# A nanobody against a KNR4-like protein

A lone tryptophan, with glutamates and aspartates close by in the chain, was the landmark of this site on the KNR4-like cell wall assembly/cell proliferation coordinating protein from Eubacteriales. The binder was a nanobody (VHH). Nothing was measured: the structures were computed, and every verdict on binding came from a prediction about the modelled interface.

Target sequence, possibly one domain of the protein: MDYKKNKYFKDLDFGNHLSITIEDLKKVEDAVGISFPQQYKEFMLFSNGAVGEVGDSYLTIWELEDVEEFYEDCCKDNLDNIVLFASDGAKMGYGFDKNKNEYIVSVPLDSLEIDYVGFCANTFHEFIEYLYNFNWDEE

Starting nanobody: QVQLVESGGGLVQVGGSLRLSCVVSGSSFYLAKVGWYRQAPGKRREMVADILGDNRITYAGSVKGRFTISRDNAKKTSYLQMNNVKPEDTGVYYCRLEKPREYWGQGTQVTVSS

In silico complex, binder last:
Amino acid sequence: MDYKKNKYFKDLDFGNHLSITIEDLKKVEDAVGISFPQQYKEFMLFSNGAVGEVGDSYLTIWELEDVEEFYEDCCKDNLDNIVLFASDGAKMGYGFDKNKNEYIVSVPLDSLEIDYVGFCANTFHEFIEYLYNFNWDEE
Amino acid sequence: QVQLVESGGGLVQVGGSLRLSCVVSGSSFYLAKVGWYRQAPGKRREMVADILGDNRITYAGSVKGRFTISRDNAKKTSYLQMNNVKPEDTGVYYCRLEKPREYWGQGTQVTVSS
């Protein structure tokens, strides 16, 4: 996919930073105990993280190092089935659920509790589209 | 280990200018949110300015139009340009990095005198 021309990805800032390899991804998969979705791995090989607008939503896709560090520091003891990889730049985190293959869920970063986990999308690309179409003005 | 080091504080006269710097080491910087906070004597620490990885900026109302936040990703440094300073700007200024965990510097003192 050409992310710089894709309607859902093109407004993200990919930056100029050190690339990661497939070996880097495998090391983190082993460390956090997940098989990352292929669509996410493809994106991360193109760009190790990103930040910006997806429609009216704000999204930060974390660098791979931060994915591992956050899981080890904050999640493995209390929310071990969720591997967070992104946030809305505020209080909401987004993660993969280890038990549901490619599902993306949301969780408030200030609580990290299973009772507040919400479903977002079935795949990484559907997650970006979900954010793009999200209606922040709705009651 | 992530470290944030503020510098550039000191004594400045009312209406004057001062430039604060925050150098980050031990972490990538590019996508992180960087903020400046301040704490006046006897008051809570308050946000002054935030700059996101995509350079989107938010200012506290009390400093808007007078202060400018910026970042230099190559130097892993954030700057706070303080212009037209007022006595109420006196305090310890802290750099904050969110990646995604928050990290704080030790702070740098700014004292505005007449």

Residues were numbered sequentially along each chain, not by an antibody scheme. The starting nanobody, which had no reliable docked position, served as the first lead, and each mutant was made from and compared with the current lead.

## The CDRs and the target's helical face

Ser28Tyr in CDR1 and Arg56Glu in CDR2 together lowered predicted affinity. Neither parent nor mutant docked convincingly, so contacts could not explain the fall, although adding negative charge may have been a poor match for an acidic target.

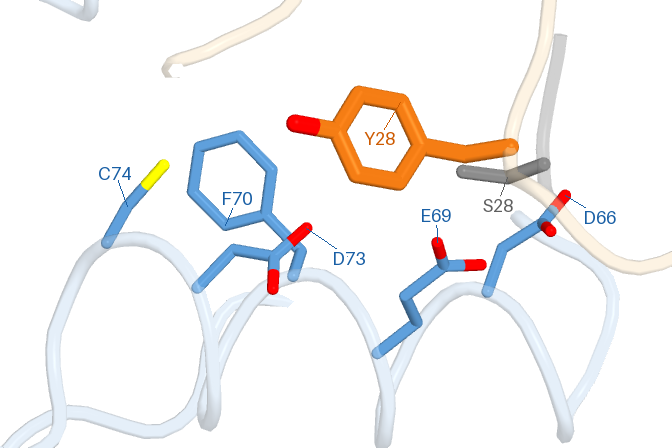
Ser28Tyr near target Asp66, Glu69, Phe70 and Asp73, with the old binder laid onto the new pose; close-ups show the old side chain gray, the new one orange and target residues blue. These views use one predicted model apiece and draw its polar contacts as dashes; a bond that most other predictions lack is treated as absent in the text.

Predicted affinity also fell with Arg101Tyr in CDR3. The placement stayed uncertain, leaving no structural explanation, and the starting sequence remained the current lead.

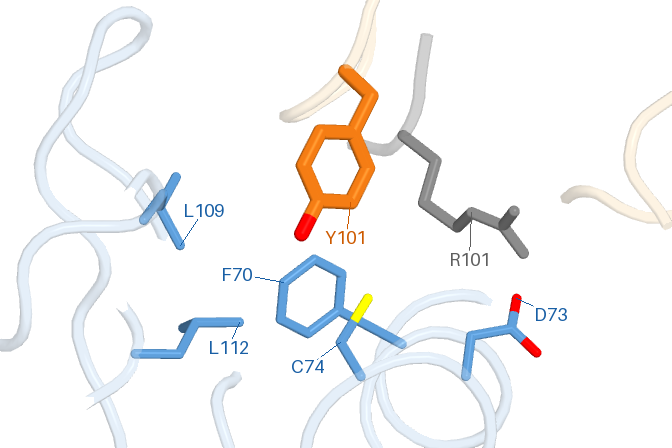
Arg101Tyr with target Phe70, Asp73, Cys74, Leu109 and Leu112.

## The His17 loop and Phe70

Tyr30Ser in CDR1, combined with Arg101Leu, raised predicted affinity, and both mutations were carried forward. A credible pose emerged, with the binder's Ser30 hydrogen-bonded to target His17 and its Leu101 lying against target Phe70 and Asp73. Leucine offers an aromatic ring a compact nonpolar partner, but the gain could not be assigned to either mutation alone.

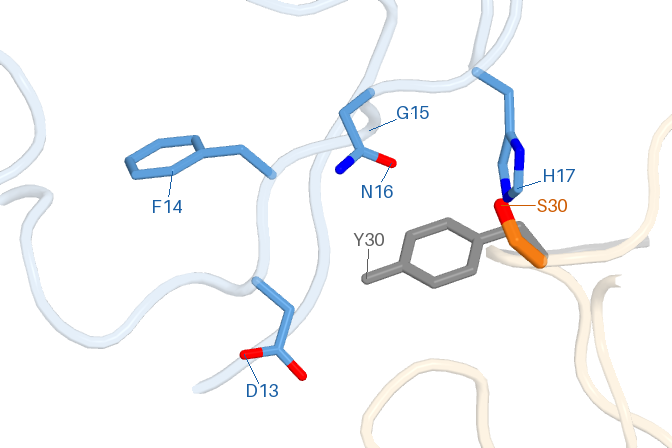
Tyr30Ser beside the target loop from Asp13 to His17.

Ser30His left predicted affinity essentially level and was not kept. The hydrogen bond to target His17 gave way to glancing contact along the loop from Asp13 to His17, suggesting that this bond was dispensable.

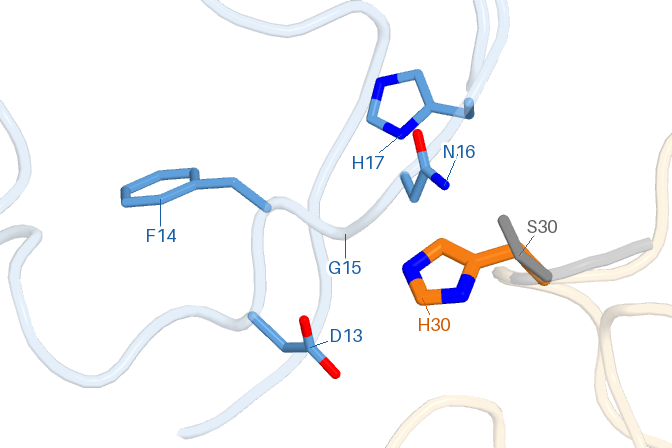
Ser30His with target Asp13, Phe14, Gly15, Asn16 and His17.

With Leu52Ile in CDR2 and Leu101His, predicted affinity dropped. Ile52 touched target Val51 as well as Tyr58, which leucine had already reached, while His101 kept Phe70 but lost Asp73. The binder's Asp54 also gave up its hydrogen bond and packing with target Tyr58. It made a backbone hydrogen bond to target Asp13 instead, with the negative charges close together. Either that repulsion or the more polar residue on Phe70 could have contributed.

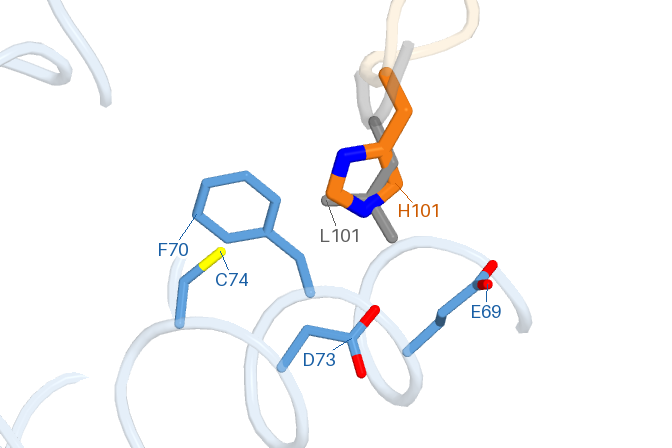
Leu101His with target Glu69, Phe70, Asp73 and Cys74.

## The strands at Tyr58 and Val51

Asn55Thr in CDR2 brought a rise in predicted affinity and joined the current lead. Asparagine had made no consistent contact, and threonine only grazed target Tyr58, so the benefit was probably indirect. The binder's Leu52 gained packing on target Val51 and a backbone hydrogen bond to Tyr58, and its Lys33 bonded to the backbone of target Gly89. These gains apparently outweighed the loss of Asp54's contacts with Tyr58 and of Arg56's salt bridge to target Glu53.

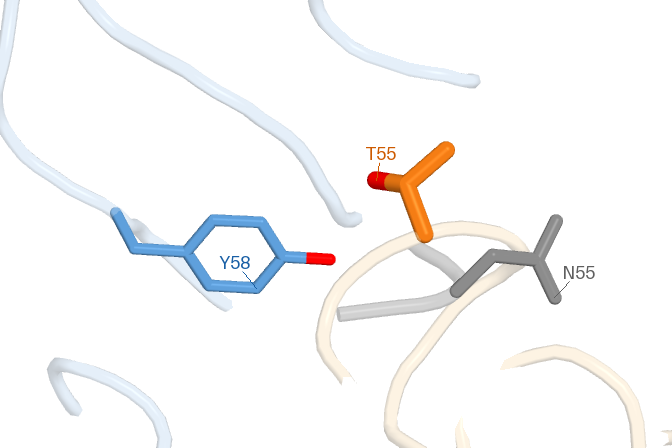
Asn55Thr beside target Tyr58, with the old binder laid onto the new pose.

Pairing Leu31Lys in CDR1 with Arg56Val sent predicted affinity sharply down. Leu31 had rested on target His17, Gly49, Ala50, Val51 and Glu63, and Arg56 on Tyr58, but the mutant had no dependable pose. A charge on that largely nonpolar patch may have been costly, as may the shorter reach of valine.

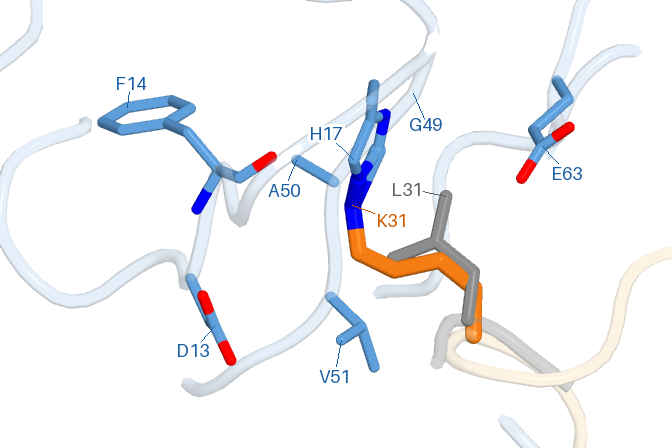
Leu31Lys with target His17, Gly49, Ala50, Val51 and Glu63.

Arg56Pro alone produced a large fall in predicted affinity. Proline made no lasting contact where arginine had lain against target Tyr58, and the binder's Leu52 lost both its backbone bond to Tyr58 and its packing on Gly89. Proline restricts the backbone and lacks an amide hydrogen, so it may have distorted CDR2 besides removing a long side chain.

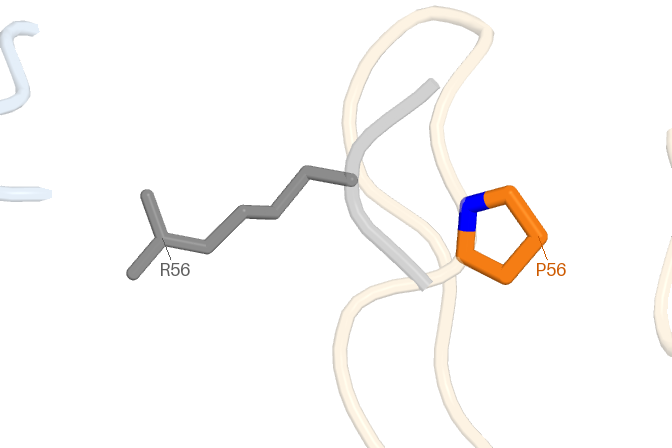
Arg56Pro, with the old binder laid onto the new pose and no target residue near enough to draw.

Predicted affinity hardly moved with Leu31Phe and Arg56Met, so the current lead stood. Phe31 retained target Gly49, Ala50, Val51 and Glu63, exchanged His17 for Phe14 and Gly15, and added a backbone hydrogen bond to Thr60. Met56 still lay on Tyr58 and also reached Gly89. Elsewhere, the binder's Leu52 met target Thr60 and its Thr55 bonded to Glu53. The extra contacts brought no net benefit, but the result suggested that nonpolar bulk suited position 31 and that length mattered more than charge at 56.

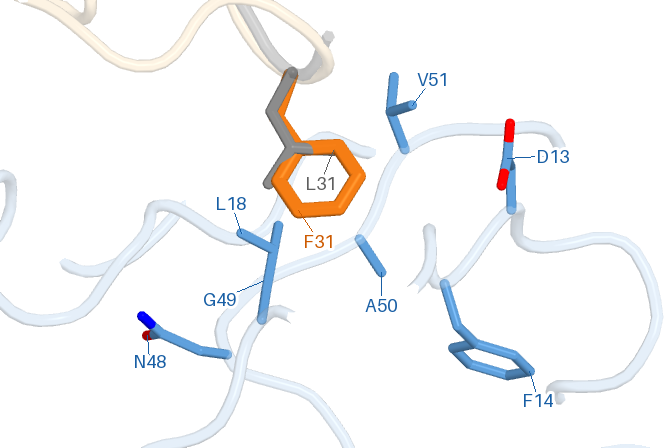
Leu31Phe with target Phe14, Gly49, Ala50 and Val51.

## Asp13 and the acidic helix

Asp54Lys, together with Glu102Ala in CDR3, increased predicted affinity, and the current lead took on both. Asp54 had sat near the like charge of target Asp13, whereas lysine formed a salt bridge with it. Position 102 had no stable contact before or after. Turning repulsion into attraction was the likelier explanation, though removing Glu102 also made the binder less negative and may have helped.

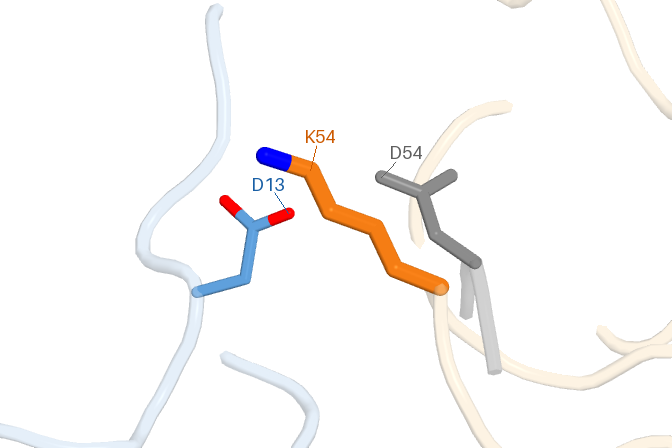
Asp54Lys facing target Asp13.

A steep fall in predicted affinity followed Lys54Tyr with Lys99Asn in CDR3. Lys54 had paired with target Asp13, while Lys99 had packed on Asp66 and formed salt bridges with Glu63, Glu65 and Asp66. Neither neutral replacement could supply such charge pairing, and the mutant no longer docked reliably.

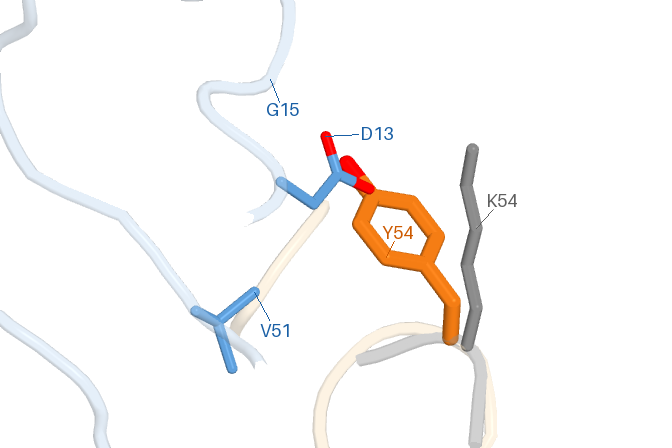
Lys54Tyr near target Asp13, Gly15 and Val51, with the mutant laid onto the earlier design's pose.

Thr55Val plus Pro100Met cut predicted affinity heavily and left the pose uncertain. Thr55 had only brushed target Glu53 and Tyr58, but Pro100 had nestled against Trp62, Asp66 and Phe70. Proline rings stack well on aromatic side chains and stiffen loops, so its loss was a plausible cause, though the valine could not be excluded.

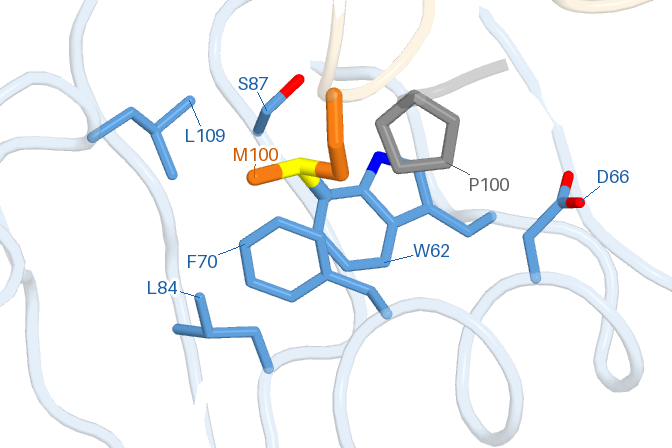
Pro100Met with target Trp62, Asp66 and Phe70.

## Around Ala50, Glu63 and Gly89

Leu31Ala by itself made predicted affinity fall a long way. Leucine had covered target Gly49, Ala50, Val51 and Glu63, while alanine reached only Val51. A methyl group was apparently too small to fill this patch.

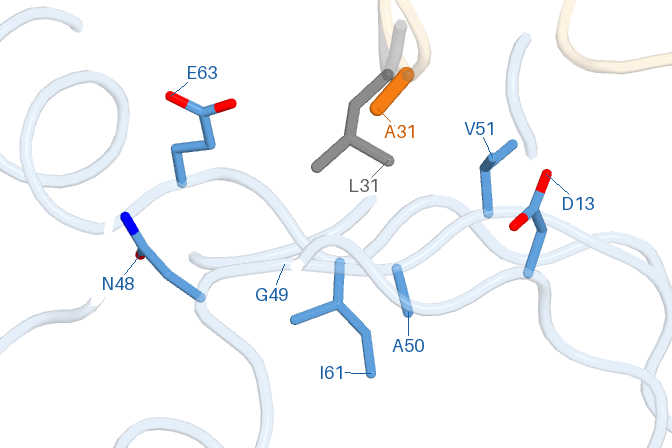
Leu31Ala with target Gly49, Ala50, Val51 and Glu63.

For Leu31Asp with Lys54Arg, predicted affinity was again much lower. Arg54 preserved the salt bridge to target Asp13, but Asp31 replaced leucine's packing with a negative charge near target Glu63 and Asp66. The binder's Lys99 also lost its salt bridge to Glu65 and its packing on Asp66. These changes pointed to the aspartate as the more probable cause.

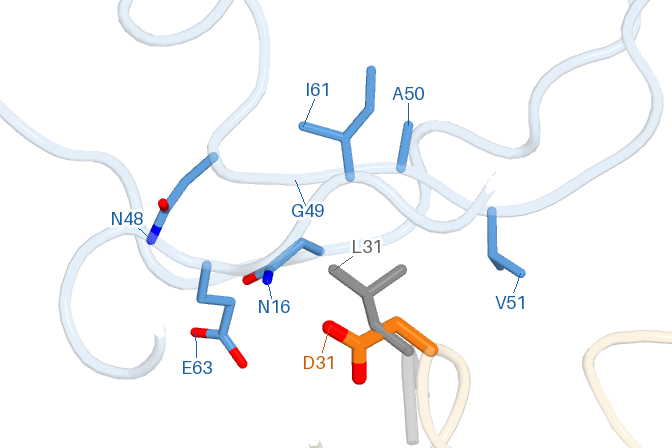
Leu31Asp with target Gly49, Ala50, Val51 and Glu63.

Lys33Ser in CDR1 and Lys54Phe sharply reduced predicted affinity, with no trustworthy pose remaining. Serine was probably too short to reproduce Lys33's hydrogen bond to the backbone of target Gly89, and phenylalanine could not form a salt bridge with Asp13. Their separate costs were unknown.

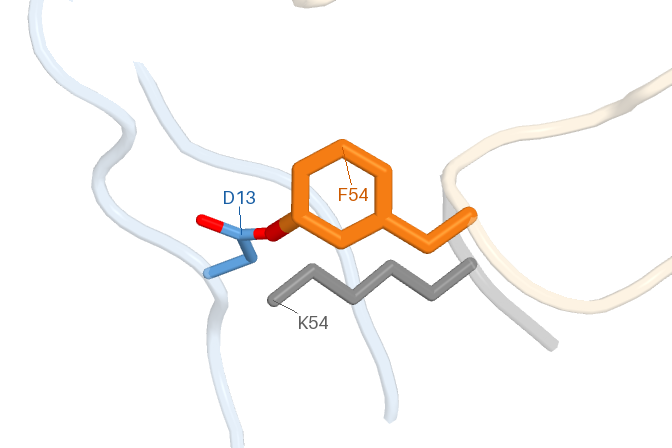
Lys54Phe beside target Asp13.

Predicted affinity plunged when Leu52Phe was combined with Lys99Tyr, and the docking became unreliable. Leu52 had fitted against target Val51, Tyr58 and Gly89, with a backbone bond to Tyr58, and a rigid ring may have crowded that space. Tyr99 meanwhile removed the charge that had engaged target Glu63, Glu65 and Asp66.

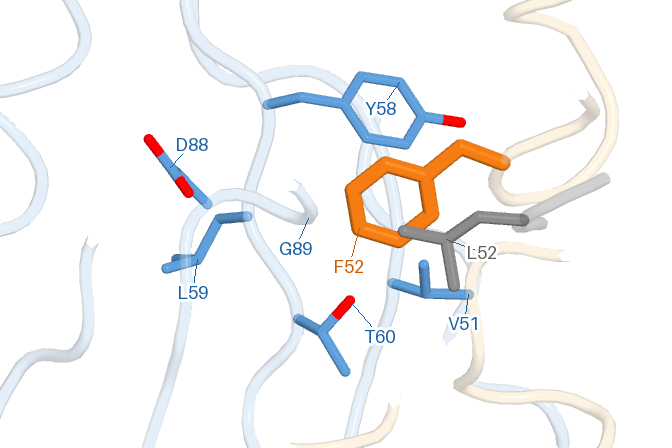
Leu52Phe with target Val51, Tyr58, Thr60 and Gly89.

Ser28Leu caused a large drop in predicted affinity. Serine's hydroxyl had hydrogen-bonded to target Glu63, whereas leucine could only lean against it. The binder's Leu31 lost Glu63 and picked up Gly15, and its Lys54 gained packing on Asp13. Covering a carboxylate while removing its bonding partner probably cost more than the new packing returned.

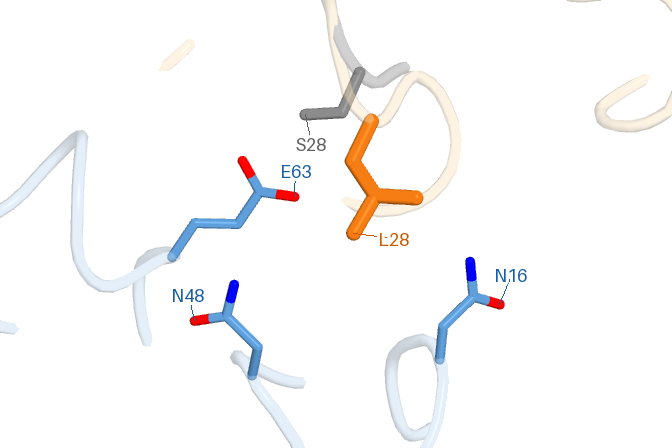
Ser28Leu with target Asn16, Asn48 and Glu63.

## The whole interface

The best design carried Tyr30Ser, Asp54Lys, Asn55Thr, Arg101Leu and Glu102Ala. Its predicted affinity was far above that of the start, although confidence in the modelled interface was only moderate.

Final nanobody: QVQLVESGGGLVQVGGSLRLSCVVSGSSFSLAKVGWYRQAPGKRREMVADILGKTRITYAGSVKGRFTISRDNAKKTSYLQMNNVKPEDTGVYYCRLEKPLAYWGQGTQVTVSS

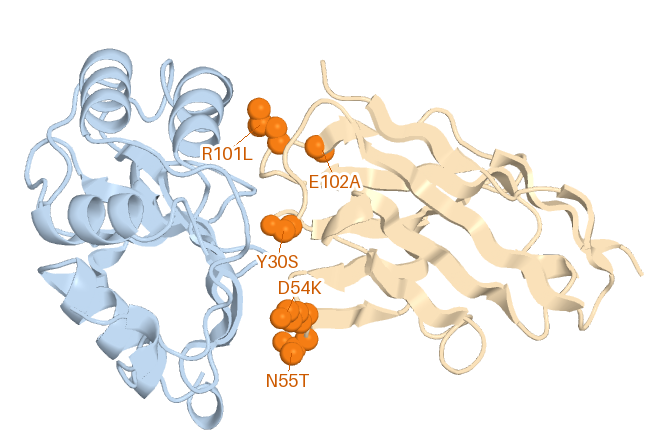
The final complex, with the target pale blue, the binder pale orange and side chains that differ from the start as orange spheres.

The predictions favored nonpolar packing bordered by positive charges. Binder position 31 needed a sizeable hydrophobic residue on target Gly49, Ala50 and Val51. Leu52 and a long side chain at 56 covered target Tyr58, helped indirectly by Thr55, while Pro100 lay against Trp62 and Phe70, and Leu101 against Phe70. Around these, the preferred partners were a positive residue at 54 for target Asp13, Lys99 for Glu63, Glu65 and Asp66, Lys33 for the Gly89 backbone, and a small hydrogen-bond donor at 28 for Glu63. Position 30 accepted serine or histidine.

The clearest things to avoid, each shown by a single mutation, were alanine at 31, proline at 56 and leucine at 28. With less certainty, because the mutations came in pairs, the predictions also disfavored charge at 31, acidic residues facing the target's carboxylates, neutral replacements for the interface lysines, and substitutions for Leu52 or Pro100.